# Fitting a nanobody to a cupin's strands and loops

A surface that mixes nonpolar side chains with exposed backbone sets a binder two tasks: covering the greasy patches, and finding partners for any polar groups it takes away from water. The target here, a cupin type-2 domain-containing protein from Pseudomonadota, offers such a surface.

Target sequence: MSTLNNIFLASLLAMLSTTALAHSPAGEEKLTSLVDATLPAQVWVNAKALHVQFAPGASAAPHTHPGPVFVVVVAGKVESSLDGGKVESYSVGDAWYEAPGQEHRVARNASQTEPAAVVAWLLSDGKTPLVKPLGVPAAR

Starting nanobody: QLQLVESGGGLVQAGGSMRLSCAASGSISDSAMGWHRQAPGKQRELVAAISDEGTFYDDSVKGRFTISRDNTKNTVYLQMNSLKVEDTAVYYCARLGPYTMVIDYWGQGTQVTVSS

Folding the sequences together gives this model.
Amino acid sequence: MSTLNNIFLASLLAMLSTTALAHSPAGEEKLTSLVDATLPAQVWVNAKALHVQFAPGASAAPHTHPGPVFVVVVAGKVESSLDGGKVESYSVGDAWYEAPGQEHRVARNASQTEPAAVVAWLLSDGKTPLVKPLGVPAAR
Amino acid sequence: QLQLVESGGGLVQAGGSMRLSCAASGSISDSAMGWHRQAPGKQRELVAAISDEGTFYDDSVKGRFTISRDNTKNTVYLQMNSLKVEDTAVYYCARLGPYTMVIDYWGQGTQVTVSS
Repeated sequence: MSTLNNIFLASLLAMLSTTALAHSPAGEEKLTSLVDATLPAQVWVNAKALHVQFAPGASAAPHTHPGPVFVVVVAGKVESSLDGGKVESYSVGDAWYEAPGQEHRVARNASQTEPAAVVAWLLSDGKTPLVKPLGVPAAR
Repeated sequence: QLQLVESGGGLVQAGGSMRLSCAASGSISDSAMGWHRQAPGKQRELVAAISDEGTFYDDSVKGRFTISRDNTKNTVYLQMNSLKVEDTAVYYCARLGPYTMVIDYWGQGTQVTVSS
């Protein structure tokens, strides 16, 4: 029992050591740009990261955020539209940026049968409420 | 699992008033709450919302409808005055996420019918 546990732990540590070697020299990484945004010249003193689940068929009501928002899809497929623009579809690994005060008019799970999820980072001044609802209809 | 139950709908003549209630099975004090409506052949749309930031109204109902809540009773209200035939719809209570406005719970709806 304890001998097998010690061997397992040693092998795990060796595997972790080889993953440290997997931080290989430059040139082995492969990059895809997801978001490249210039933030407004302001002091952003808070960041809140949220894992946001969309049940099948779920949507968010239209809203704004007072600061920059960065979103990445981590499960399923999400549809999103800013400022009444075209509704865009995002799959796992895709991302978007919402500028301060930009109107997020469509945010929904693209599927009626499968869950979806995003991680959203909300930057703020630490004083302004993080969300403000809008009374506009969701875009198609 | 939160449950939302609407009540107070029915038939009313144009120009009349009606108050809808939405009882929640748990606390709503940390949530934004919304009233949505769906008229026949139309998409469900936000009518009014309430949160710690205050209230919001769609332009079509501003000045006629008032949203309020009683957090001690976990209940949201929609006072509808000066009703028009165009206000005829199924009205739904919804809980909205406090940071993202993702709707995570809907009520079953209550019919409001405004006759001329």

All structures are computed, and every verdict on binding comes from a prediction about the interface, not a measurement. Numbering runs sequentially along each chain, without an antibody scheme. Each candidate alters the incumbent, the best nanobody so far, and its changes carry forward only if it takes over.

## CDR3 and its CDR2 neighbors

The binder's E53 rests against target P129, and its V102 against target F54 and A60. What follows from E53R with V102I?

Predicted affinity falls sharply. The complex cannot be modelled reliably, so contacts offer no explanation, and neither change can be singled out.

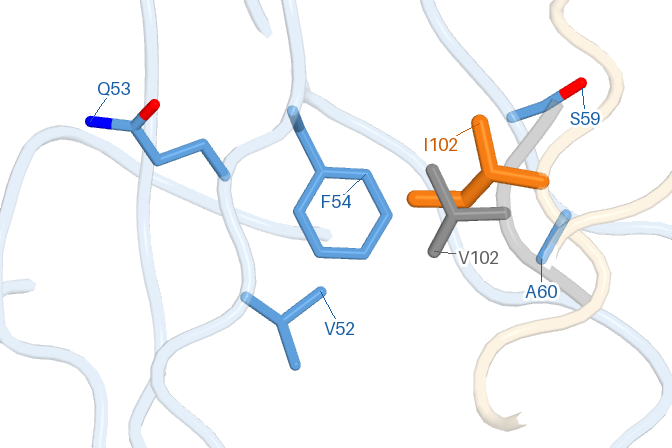
V102I beside target V52, F54 and A60, with the old side chain gray, the new one orange and target residues blue. Throughout, dashed lines are the polar contacts of just the one model drawn; the text follows the consensus of the predictions, so the two can differ.

In CDR3, T100 touches target V52, a strand residue. How does T100Q fare?

It is predicted to bind far more weakly, and no dependable pose emerges. Longer, more polar glutamine may fit poorly where compact threonine meets valine.

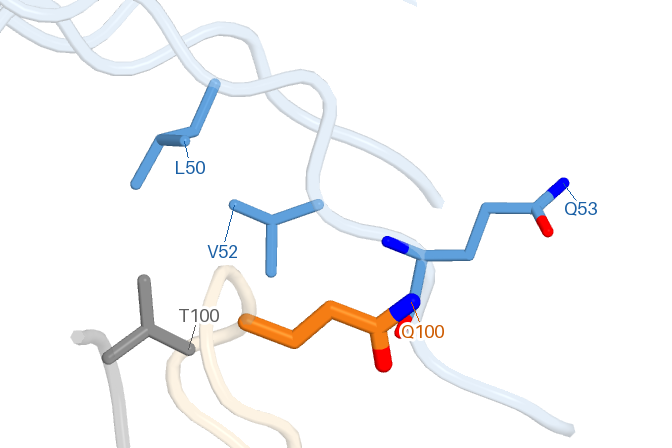
T100Q, overlaid on the earlier pose, near target L50, V52 and Q53.

CDR2's D58 grazes target G135, while the binder's V102 meets target F54 and A60. What do D58P and V102L do together?

The predicted effect is negative, and the binder's placement is uncertain. Proline could constrain the backbone, or leucine could fit awkwardly. The starting design remains the incumbent.

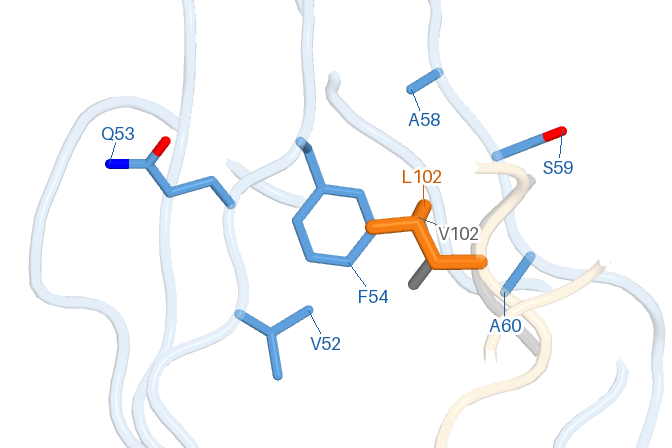
V102L near target V52, F54, S59 and A60.

The binder's E53 lies against target P129, and its P98 just brushes target V131. What happens with E53W and P98E?

Predicted affinity rises greatly, making this the incumbent. W53 touches target P129, E98 still only brushes target V131, and the binder's V102 loses target A60. A broad indole plausibly suits proline's nonpolar ring better than a carboxylate does, although P98E may contribute.

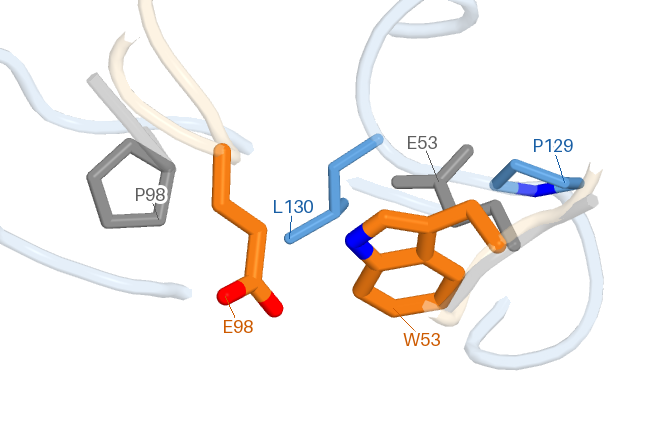
E53W and P98E near target P129 and L130, with the old binder overlaid on the new pose.

CDR3's I103 forms a backbone-to-backbone hydrogen bond with target S59 and leans on target A61. What does I103Y bring?

This candidate is expected to be a much weaker binder and has no trustworthy pose. Tyrosine's bulk might disturb the close approach that backbone pairing requires.

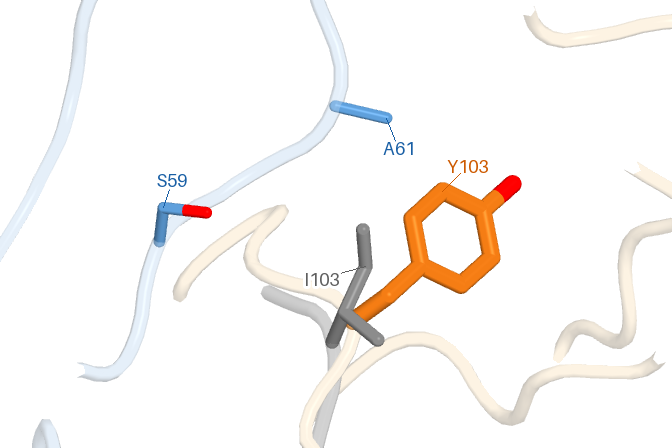
I103Y, overlaid on the earlier pose, beside target S59 and A61.

## The target's C-terminal loop and strand face

CDR2's F56 spans target loop residues P133, L134 and G135. How does F56V compare?

The change is predicted to diminish binding. V56 reaches only target P133, though the binder's D58 picks up target V136. Valine seems too short to cover the stretch that a phenyl ring does.

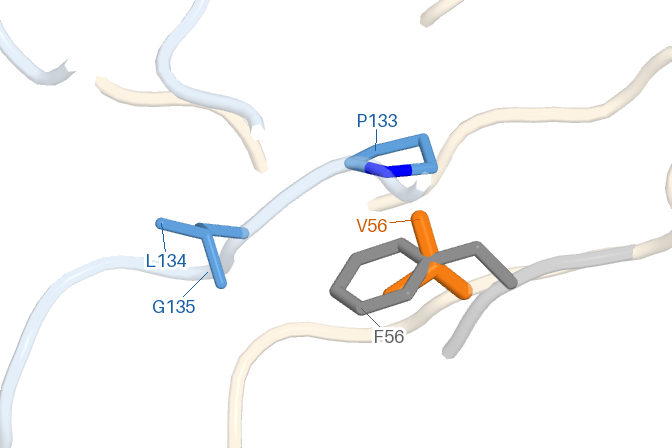
F56V against target P133, L134 and G135.

CDR3's D104 has no consistent partner on the target. What comes of D104W?

The candidate is predicted to bind more tightly and becomes the incumbent. W104 lies against target Q53, probably extending the interface along that strand. Elsewhere, framework E45 now touches target V136, and the binder's D58 hydrogen-bonds to that valine's backbone, so some benefit may be indirect.

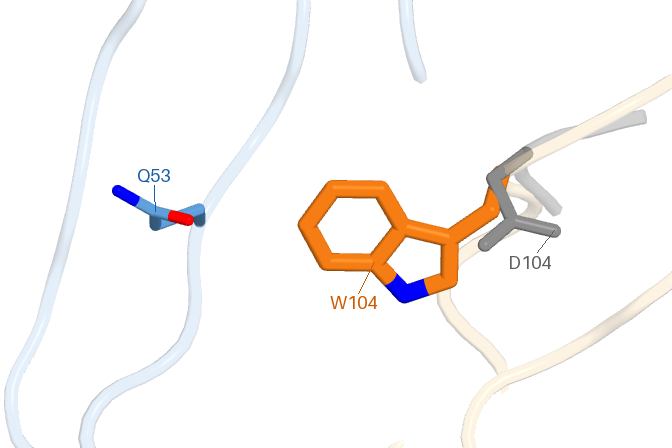
D104W beside target Q53.

CDR3's Y99 nestles against target K48, L50 and L130. What is the effect of Y99F?

Predicted affinity is essentially unchanged, and tyrosine stays. F99 keeps the same partners, suggesting that the ring does the work against the leucines and lysine's hydrocarbon stem, with little help from the hydroxyl.

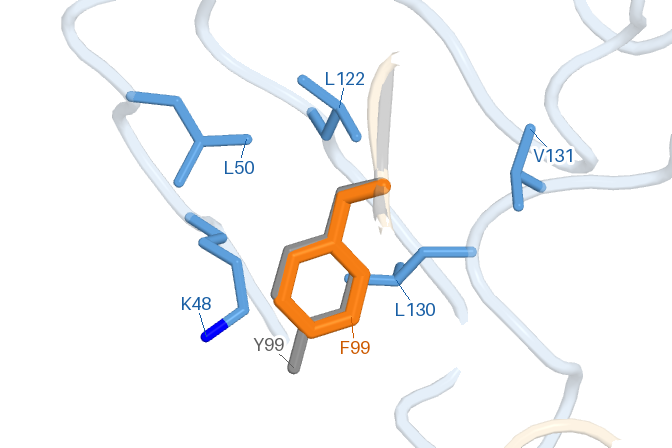
Y99F among target K48, L50 and L130.

The incumbent's W53 now covers target P129, V131 and P133, and its F56 covers target P133 through G135. What about W53A with F56S?

The predicted effect is strongly negative. A53 merely skims target V131, S56 retains only target P133, and the binder's D58 loses its hydrogen bond. Removing both rings likely uncovers much of this nonpolar loop.

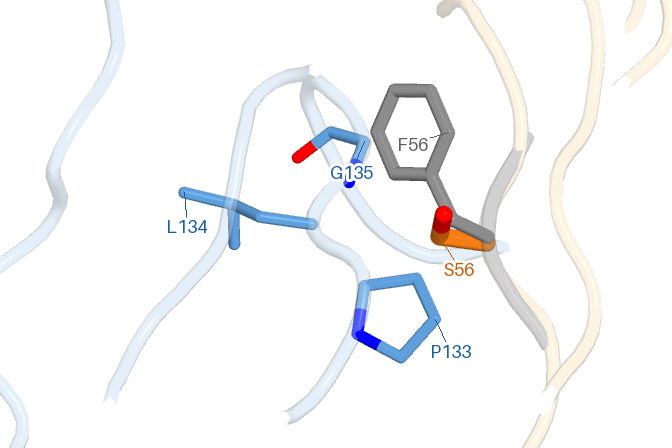
F56S near target P133, L134 and G135, with the old binder overlaid on the new pose.

## In and around the CDR contacts

Neither CDR2's D52 nor CDR3's G97 steadily touches the target. How do D52S and G97D play out?

Together they are predicted to boost binding, and both enter the incumbent. Neither new residue makes steady contact, but the binder's V102 replaces its T100 against target V52. The contacts do not clearly explain the gain; altered loop shape is one possibility.

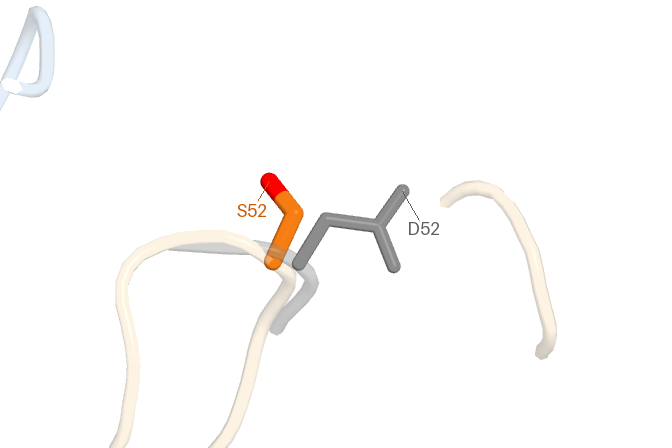
D52S, with no target residue near enough to draw.

The binder's F56 follows target P133 through G135, and its Y99 meets target K48, L50 and L130. What results from F56N with Y99M?

Predicted affinity falls steeply. N56 touches target P133 and hydrogen-bonds to its backbone, but loses L134 and G135. M99 keeps tyrosine's partners, and target V52 passes back from the binder's V102 to T100. The new bond apparently cannot repay the loss of two aromatic surfaces, whose separate costs are unknown.

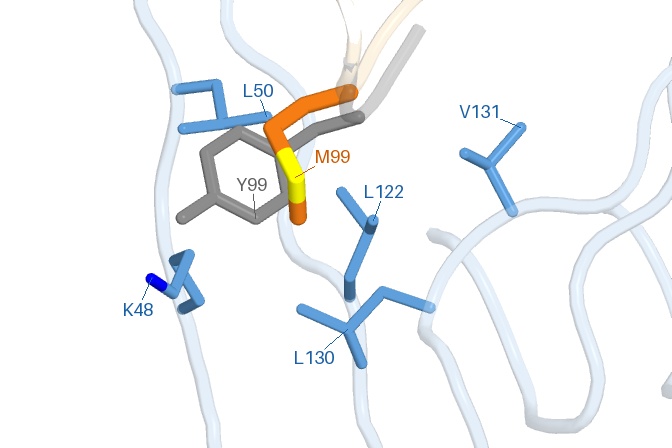
Y99M among target K48, L50 and L130.

The binder's D58 hydrogen-bonds to target V136. Its M101 pairs backbones with target A61 and sits among target A61, H63, V131 and P133. What do D58I and M101W yield?

A much weaker binder is expected. W101 preserves methionine's contacts, while I58 trades the hydrogen bond for contact with target G135. The binder's E45, W53 and W104 lose target V136, V131 and Q53, respectively. These scattered losses suggest that the binder shifts, through tryptophan's bulk, the missing bond or both.

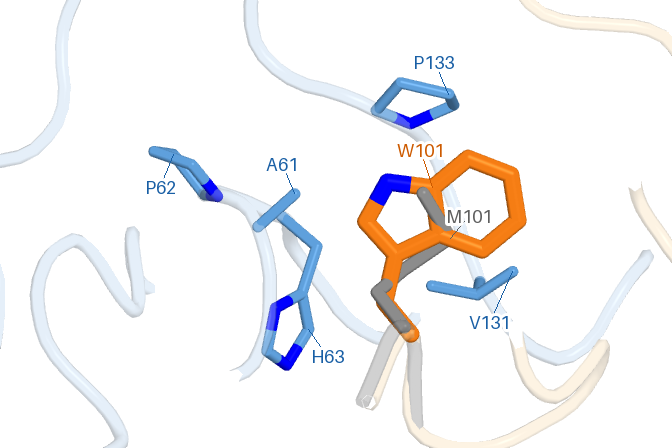
M101W among target A61, H63, V131 and P133.

The binder's W53 spans target P129, V131 and P133, and its I103 pairs with target S59. Where do W53Y and I103V lead?

They are predicted to diminish binding greatly. Y53 reaches only target P129, V103 keeps the backbone bond, and the binder's V102 regains target A60. The smaller ring's reduced coverage is a plausible cause, though trimming isoleucine may also matter.

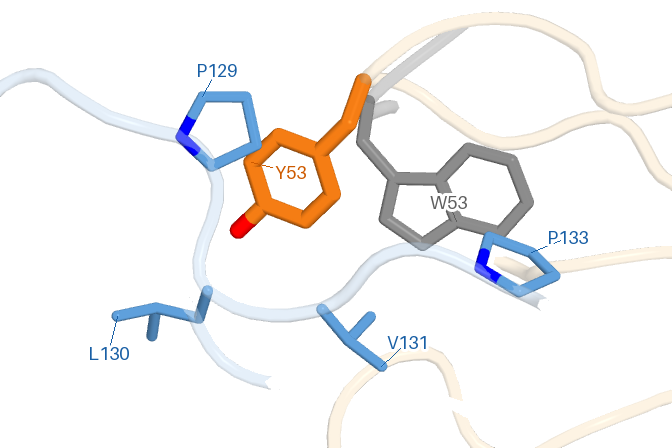
W53Y beside target P129, V131 and P133.

While the binder's W53 covers that same loop, its W104 meets target Q53. What if W53E and W104D restore the starting residues?

The candidate is predicted to bind much more weakly. E53 holds only target P129 and D104 has no lasting contact, although the binder's T100 recovers target V52. E98 is still present, which supports the inference that the tryptophans matter as a pair.

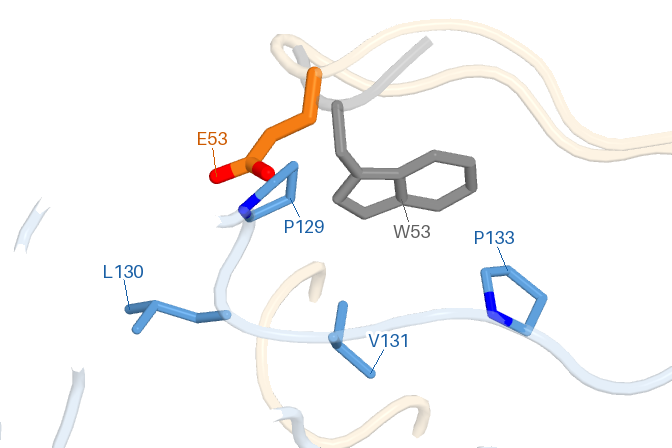
W53E beside target P129, V131 and P133.

The binder's F56 lies along target P133 through G135, and its V102 touches target V52 and F54. How does F56Y with V102L turn out?

Predicted affinity falls a long way. Y56 keeps the loop contacts and adds a hydrogen bond to target G135's backbone. L102 retains target F54 but exchanges V52 for S59, and the binder's W104 loses target Q53. Leucine may displace CDR3: every candidate enlarging V102 fares worse, though always alongside another change.

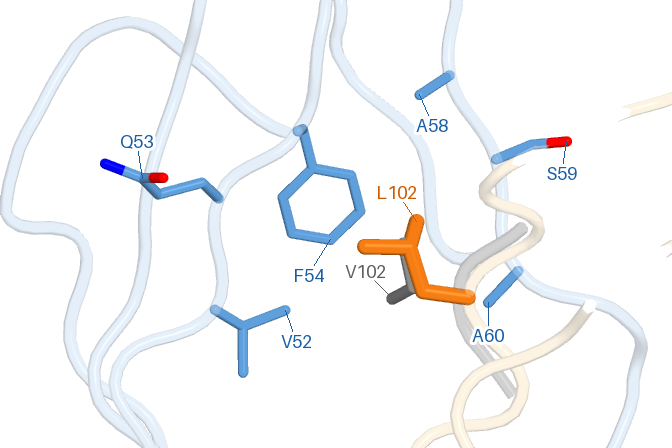
V102L near target V52, F54 and S59.

The binder's Y99 still contacts target K48, L50 and L130. What does Y99F do with S52 and D97 now in the nanobody?

The predicted effect is about neutral, so the incumbent stands. F99 meets the same residues, again implying that the hydroxyl is dispensable.

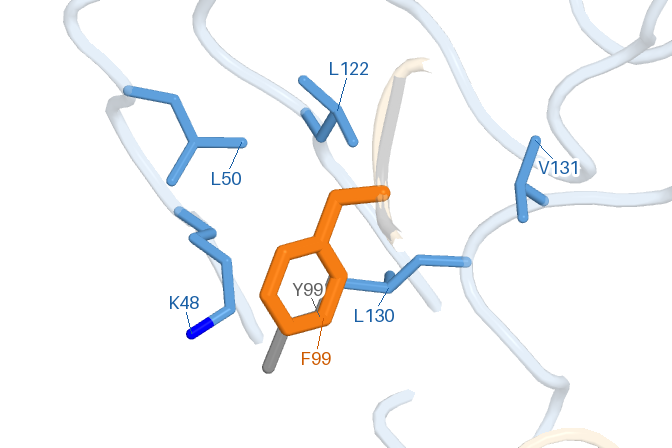
Y99F beside target K48, L50 and L130.

## The whole interface

The best design carries D52S, E53W, G97D, P98E and D104W. Its interface is modelled with confidence, and it is expected to be a far stronger binder than the start.

Final nanobody: QLQLVESGGGLVQAGGSMRLSCAASGSISDSAMGWHRQAPGKQRELVAAISSWGTFYDDSVKGRFTISRDNTKNTVYLQMNSLKVEDTAVYYCARLDEYTMVIWYWGQGTQVTVSS

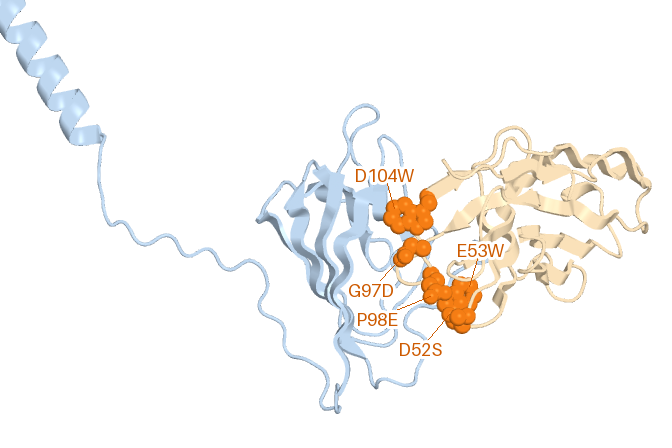
The final complex, with the target pale blue, the binder pale orange and side chains that differ from the start as orange spheres.

The predictions favor broad aromatic side chains in CDR2, W53 and F56, over the target loop from P129 to G135, with the binder's D58 and E45 engaging target V136. In CDR3, they favor tyrosine or phenylalanine at 99 and tryptophan at 104 against the strands. They also favor keeping M101 and I103, which pair with the target's backbone, and compact V102 between them. The binder's S52, D97 and E98 arrive in favorable pairs, but their individual roles are unresolved.

The predictions argue against shrinking the CDR2 rings or enlarging binder positions 100 through 103, though the evidence at 53, 101 and 102 comes only from paired changes. They also discourage accepting an extra hydrogen bond at the price of established side-chain contacts.